Scientist: The site on this ETS domain-containing protein from Protostomia mixes greasy side chains with charged ones. How can a nanobody cover the first kind without stranding the second away from water?

The target: GSGPIQLWQFLLELLMDATCQNFICWTGDGWEFKLTDPDEVAKKWGARKNKPKMNYEKLSRGLRYYYDKNIIHKTSGKRYVYRFVCDMEGLLGGCTPGRLFQIYGLTPQSDKEGGEM

The starting nanobody: EVQLVESGGGLVQAGGSLRLSCAASGRTDDIFFTGWFRQAPGKERTFVARIMSITGSTYYADSVKGRFTISRDNAKNTVYLQMNSLKPEDTAIYYCAALLIRPGLKESEYWGQGTQVTVSS

Structure prediction before any mutation:
Amino acid sequence: GSGPIQLWQFLLELLMDATCQNFICWTGDGWEFKLTDPDEVAKKWGARKNKPKMNYEKLSRGLRYYYDKNIIHKTSGKRYVYRFVCDMEGLLGGCTPGRLFQIYGLTPQSDKEGGEM
Amino acid sequence: EVQLVESGGGLVQAGGSLRLSCAASGRTDDIFFTGWFRQAPGKERTFVARIMSITGSTYYADSVKGRFTISRDNAKNTVYLQMNSLKPEDTAIYYCAALLIRPGLKESEYWGQGTQVTVSS
């Protein structure tokens, strides 16, 4: 239903949608991602949460909450770059990554297959 | 745990329309996407359509593009498949499936019982 919307789930949905590559994308290093347009990501998050004053500063505080939970960590030394550190294969459950990405139209994980999309 | 109940199947003539419903109950907050699959007699189950839970992004198999529309009603925890311009080759058991995503989740795929759609010429 319309239960609590988690920021990490929202970000993952954007990352699995090829039309969102201009403001959020996988970097190609495992589960690392970059907010290439962090203001646009924050705007979309704010719209989804009915918080029109949402901005990257507030969103980034939400991401820092995940560090102790071992869901997302910040990549040191790189602006706007983060990494899912939880078990992504376990998060995707009984579906193999290949079947999930090929059949369901999700953006493939970029484990060095190249970004010619 | 999530439970999925399909409804809306039946017998329809070619060119007709049907709307399938998939009502979800239980731990629905963890659903990452909901999809429709179908299995024709003697064939493997194949993908039809899916909708992402948060963004609402949709994706369709080539064989149904332009004829089928997947949608949802979050208030009712229900996903719909509107099937237009039906053809005899659309005859199948249609299954609703949900993929859940959460740290530590042991079971991620949940399936309904299926609903029969029969398209006569």

Colleague: Every structure and binding outcome here is computed, with no measured affinity behind it. Numbering runs sequentially along each chain, without an antibody scheme. The starting design is the current lead, but it has no reliable placement on the target, so its residues have no known contacts.

Scientist: If you tried R50Y in the binder's CDR2, what would you anticipate?

Colleague: A predicted decline. Trading a positive charge for an aromatic ring leaves the placement uncertain.

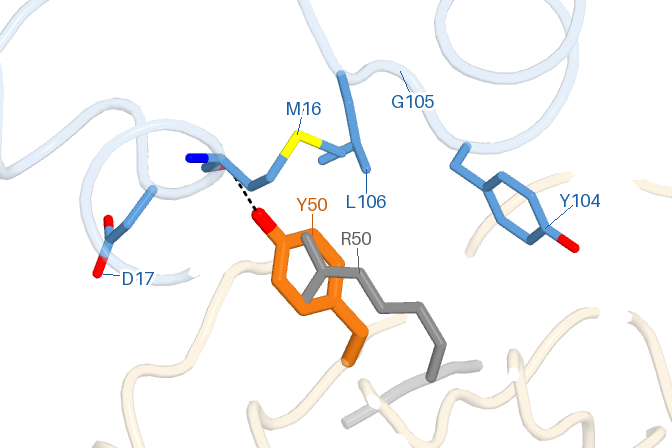
R50Y near target M16, D17 and Y104 to L106, with the old side chain gray, the new one orange and target residues blue. The close-ups each come from a single predicted structure, whose polar contacts are dashed; the description keeps to bonds found in a majority of the models.

Scientist: Does I54P, also in CDR2, favour binding or disfavour it?

Colleague: The prediction disfavours it. Proline restricts the backbone and removes an amide hydrogen, but there is no dependable pose to show whether that matters.

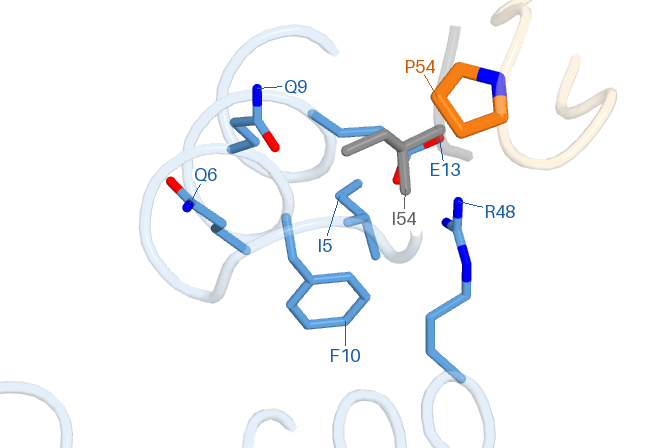
I54P near target I5, Q9, F10, E13 and R48.

Scientist: True or false: with R50K+R102Y, in CDR2 and CDR3, predicted binding falls below the current lead's.

Colleague: True. The mutant stays unplaced, and neither swap can be blamed alone.

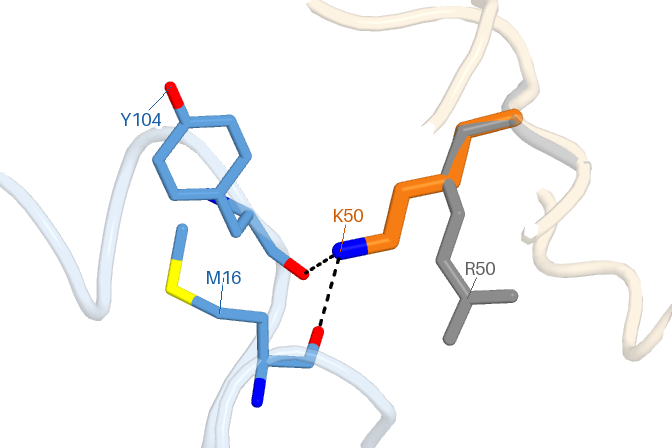
R50K near target M16 and Y104, with the old binder laid onto the new pose.

Scientist: What would you expect from S57V in CDR2?

Colleague: Weaker predicted binding. Valine replaces a small hydroxyl side chain with a greasy branch and finds no definite partner.

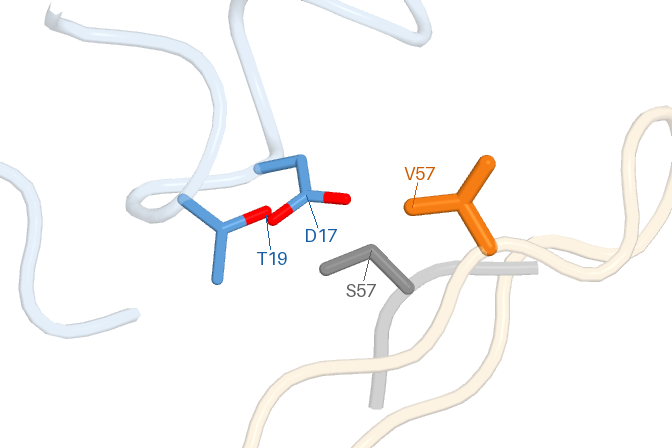
S57V near target D17 and T19.

Scientist: Does T28K+I101Y, in CDR1 and CDR3, help or hurt?

Colleague: It is predicted to hurt. The added charge and ring yield no trustworthy pose to explain why.

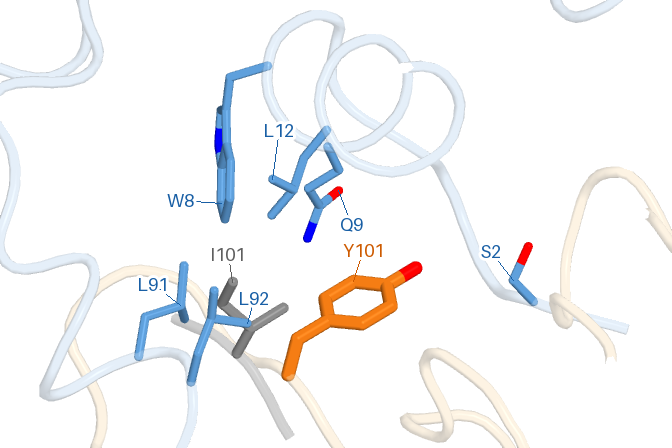
I101Y near target W8, Q9, L12, L91 and L92.

Scientist: True or false: I54T+S57R, both in CDR2, weakens modelled binding.

Colleague: True. The loop becomes more polar, and its position on the target remains unresolved.

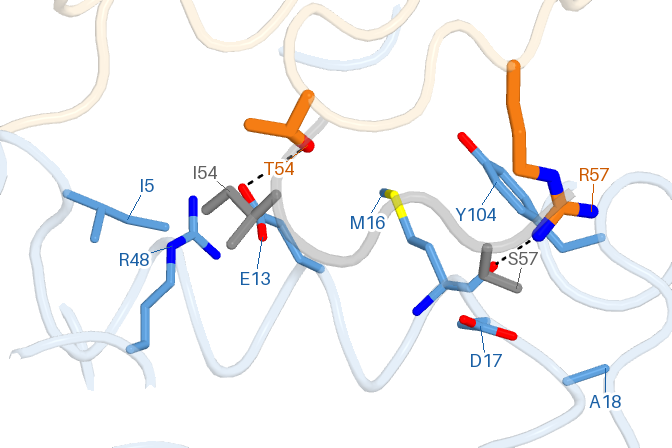
I54T+S57R near target I5, E13, M16, D17 and R48.

Scientist: What do you anticipate for Y59V in CDR2?

Colleague: A computed decline. Losing the ring might cost contact surface, though no firm pose supports that guess.

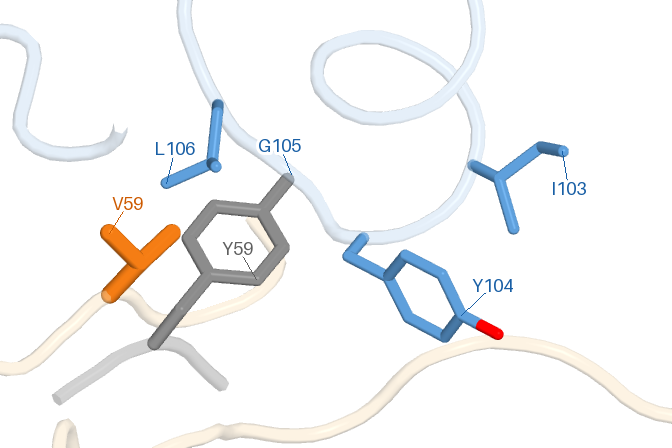
Y59V near target I103 to L106.

Scientist: Is Y59S+L100P, in CDR2 and CDR3, favourable?

Colleague: Unfavourable, by prediction, and still unplaced. Both mutants that shrink binder Y59 fare worse, but here the proline could be responsible.

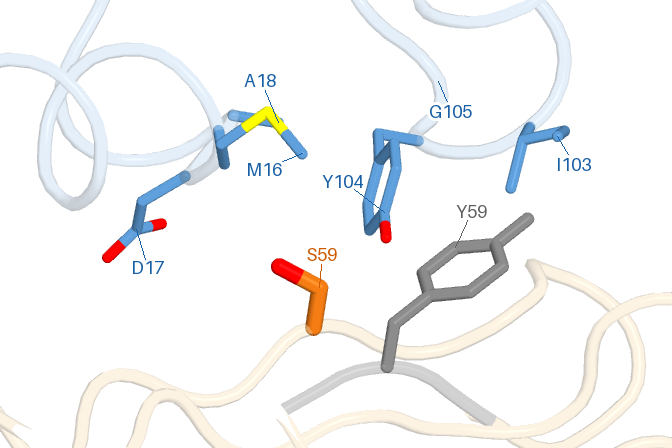
Y59S near target M16 to A18 and I103 to G105.

Scientist: True or false: D29Y in CDR1 lowers predicted binding.

Colleague: False; it is expected to bind about as well. The tyrosine only grazes target S2 and G3, perhaps too lightly to matter. The swap is not kept.

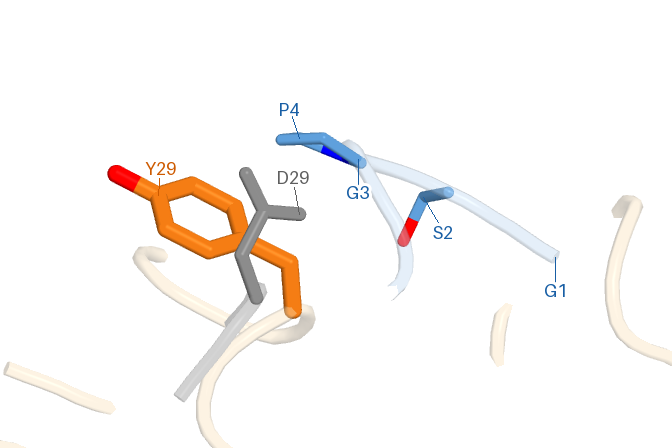
D29Y near target G1 to P4.

Scientist: What would R102L in CDR3 do?

Colleague: Reduce predicted binding. Exchanging that charge for a hydrophobic group gives no credible pose, so the cause is unclear.

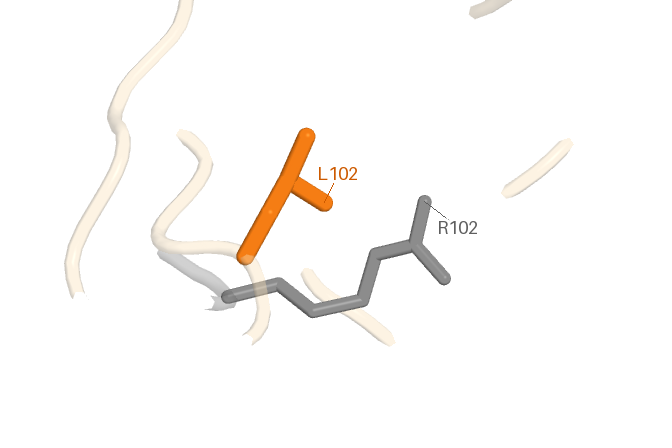
R102L, with the old binder laid onto the new pose and no target residue close enough to draw.

Scientist: Does F32L+M52G, in CDR1 and CDR2, favour binding?

Colleague: The prediction goes against it. Both swaps remove hydrophobic bulk, but there are no reliable contacts to interpret.

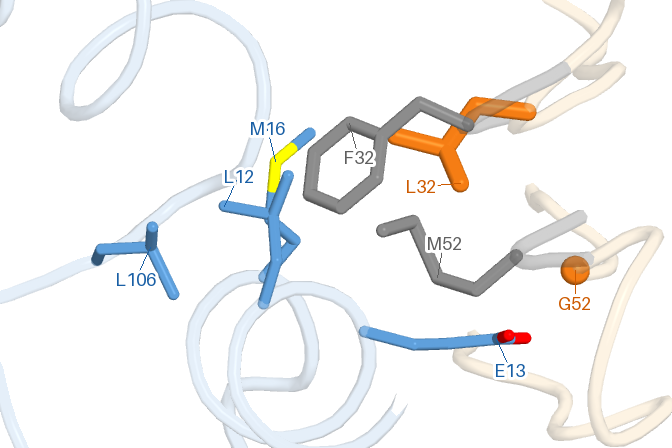
F32L+M52G near target L12, E13, M16 and L106.

Scientist: True or false: F33L in CDR1 is predicted to bind less well than the starting design.

Colleague: False; modelled binding improves, and this mutant becomes the current lead. The binder now has a defined pose, with its L33 against target Y104 and L106. Leucine may fit that hydrophobic loop more comfortably than a broad phenyl ring does.

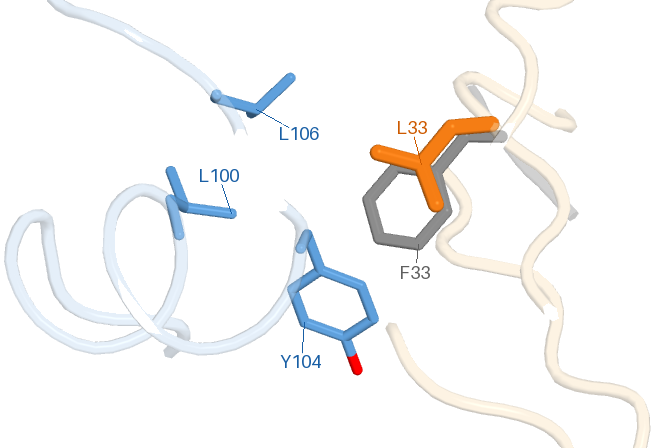
F33L near target L100, Y104 and L106.

Scientist: In this lead, the binder's CDR3 residue G104 just brushes target G90. What would you expect from G104R?

Colleague: Essentially no predicted change, so it is not kept. Arginine likewise only skims target G90, apparently without a partner for its charge. Binder M52 loses target L106, and binder P103 loses target W8 and I71, with little net effect.

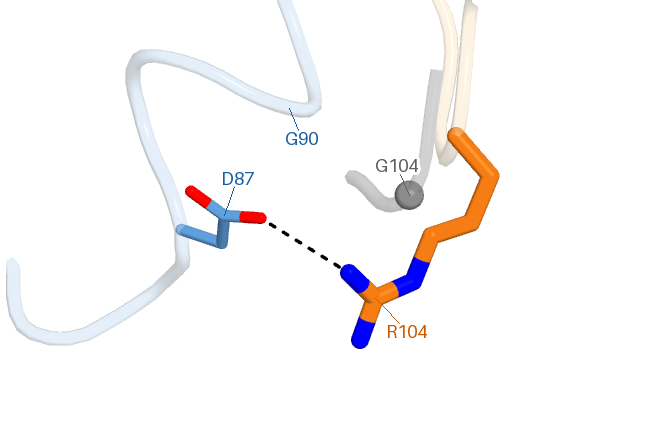
G104R near target D87 and G90.

Scientist: Binder E107, also in CDR3, makes glancing contact with target G93. Does E107M favour binding or disfavour it?

Colleague: It strongly favours predicted binding and becomes the current lead. The pose shifts, and methionine nestles against target W31, L92 and L100. A flexible, uncharged chain probably suits this greasy patch, where glutamate would pay to shed its water.

Other contacts rearrange too. Binder L105 reaches target W31, and binder G104 forms a backbone-to-backbone hydrogen bond with target D87. Binder R50 trades its bond to the backbone of target Y104 for contact with target L106, while binder F37 and I101 let go of target I103 and L91, respectively.

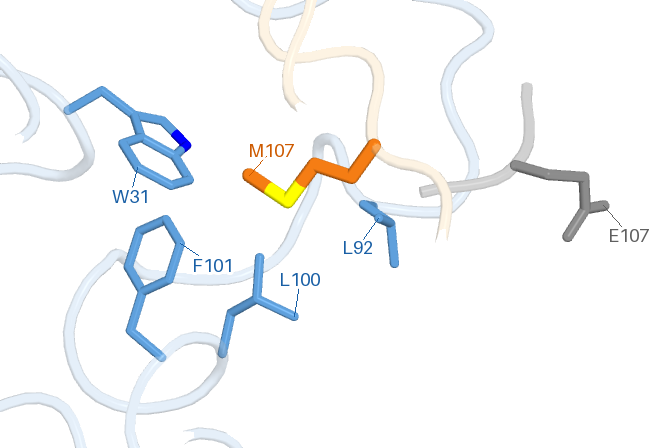
E107M near target W31, L92, L100 and F101, with the old binder laid onto the new pose.

Scientist: Binder D29 in CDR1 now hydrogen-bonds to the backbone of target S2 and G3. Binder T55 in CDR2 rests on target E13, bonding to it through both backbone and side chain. True or false: D29H+T55K weakens predicted binding.

Colleague: True, and by a large margin. The binder no longer has a dependable pose. Lysine might look like a good partner for glutamate, but it probably cannot reproduce threonine's short-range bonding geometry. The histidine could also be at fault.

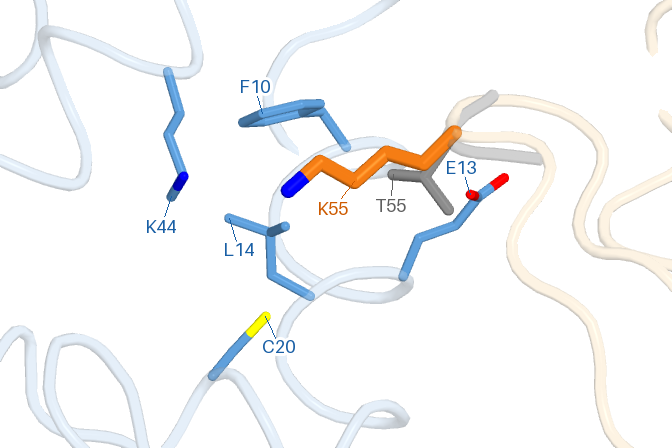
T55K near target F10, E13, L14 and K44, with the mutant laid onto the earlier design's pose.

Scientist: Binder G56 in CDR2 lightly meets target E13, and binder M107 in CDR3 lies against target W31, L92 and L100. What do you anticipate for G56S+M107K?

Colleague: A steep predicted decline. The pose moves, and neither new residue holds a consistent contact. Binder R50 regains its bond to target Y104 but leaves target L106, and the bonds from binder D29 to target S2 and binder G104 to target D87 vanish. Like the original glutamate, lysine probably suits the greasy patch poorly, though the serine's share is unknown.

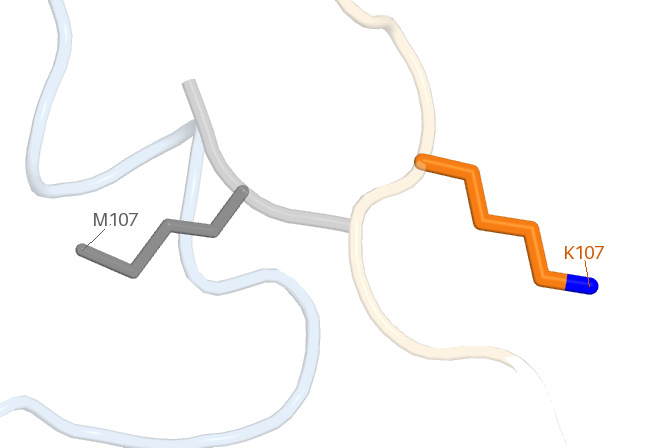
M107K, with the old binder laid onto the new pose and no target residue close enough to draw.

Scientist: In CDR3, binder G104 has that backbone bond to target D87, and binder K106 leans on the same aspartate and forms a salt bridge with it. Does G104R+K106R help or hurt?

Colleague: It helps predicted binding, giving a new current lead. Binder R104 keeps the backbone bond, takes over the salt bridge and lies along target N70, V85 and D87. Binder R106 still touches target D87 without a bridge, and binder D29 loses its bond to target S2.

G104R alone made little difference earlier, so the shift that came with E107M may have given arginine a partner. With two swaps together, though, neither can take the credit.

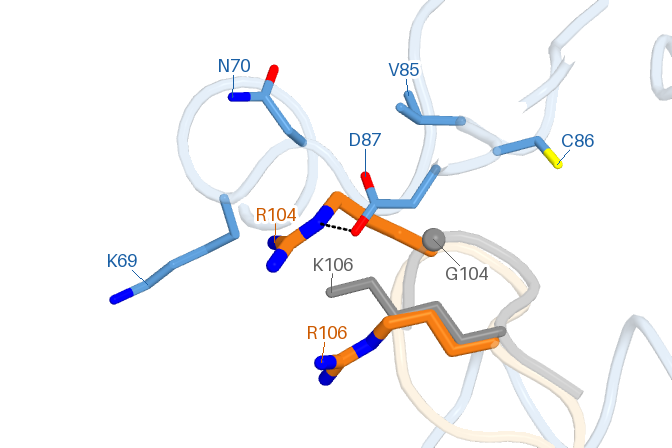
G104R+K106R near target K69, N70 and V85 to D87.

Scientist: Binder L105 in CDR3 sits against target W31, F84 and C86. True or false: L105F leaves predicted binding weaker.

Colleague: True, far weaker. Phenylalanine keeps those neighbours and adds target L12, but binder R104 loses target V85 and binder R106 loses target D87. The larger ring may wedge the loop away, costing more than it adds.

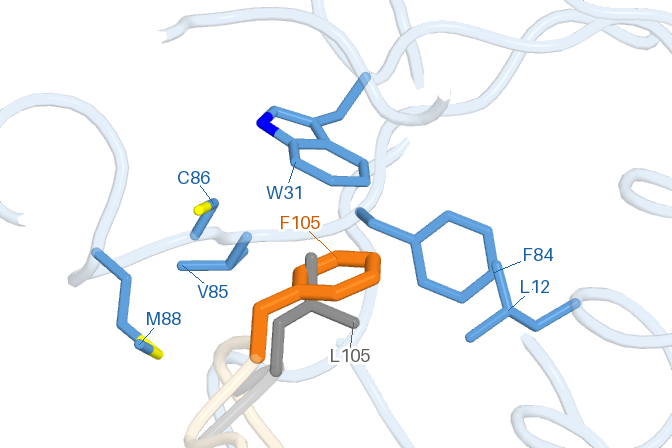
L105F near target L12, W31, F84, C86 and M88.

Scientist: Which design comes out best overall?

Colleague: The one carrying F33L+G104R+K106R+E107M. Its predicted binding is far better than the start's, although the modelled interface is only moderately certain.

Its sequence: EVQLVESGGGLVQAGGSLRLSCAASGRTDDIFLTGWFRQAPGKERTFVARIMSITGSTYYADSVKGRFTISRDNAKNTVYLQMNSLKPEDTAIYYCAALLIRPRLRMSEYWGQGTQVTVSS

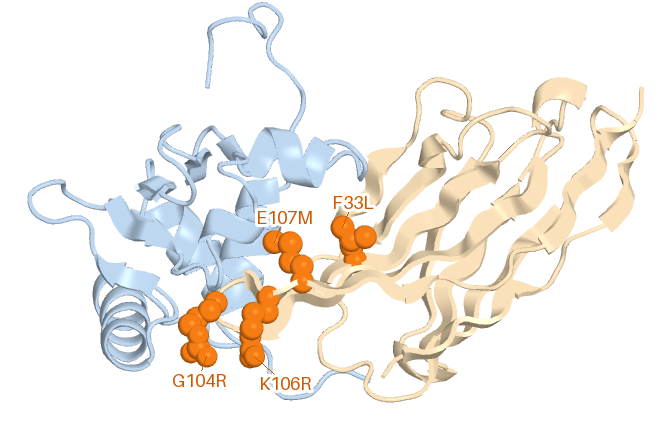
The whole final complex, with the target pale blue, the binder pale orange and side chains that differ from the start as orange spheres.

Scientist: So what does this target want from a binder?

Colleague: The predictions favour fitted hydrophobic side chains with polar anchors around them. In CDR3, that means methionine at binder position 107 against target W31, L100 and F101, and leucine at 105 beside target W31, F84 and C86. Binder I101 and P103 cover target W8, while the arginine pair at 104 and 106 meets target D87.

Leucine at binder position 33 suits target Y104 and L106, and the binder's framework residues F37 and F47 also flank that tyrosine. Binder R50 bonds to the backbone of the same target loop. Binder S53, I54 and T55 hydrogen-bond to target E13, with the isoleucine also covering target I5 and F10.

The predictions argue against a charge at binder position 107, phenylalanine at 33 or 105, proline at 54, and replacing R50 or shrinking Y59, although those last three cautions come from mutants with uncertain poses. Above all, they favour a side chain that fits without displacing its neighbours over one that merely touches more of the target.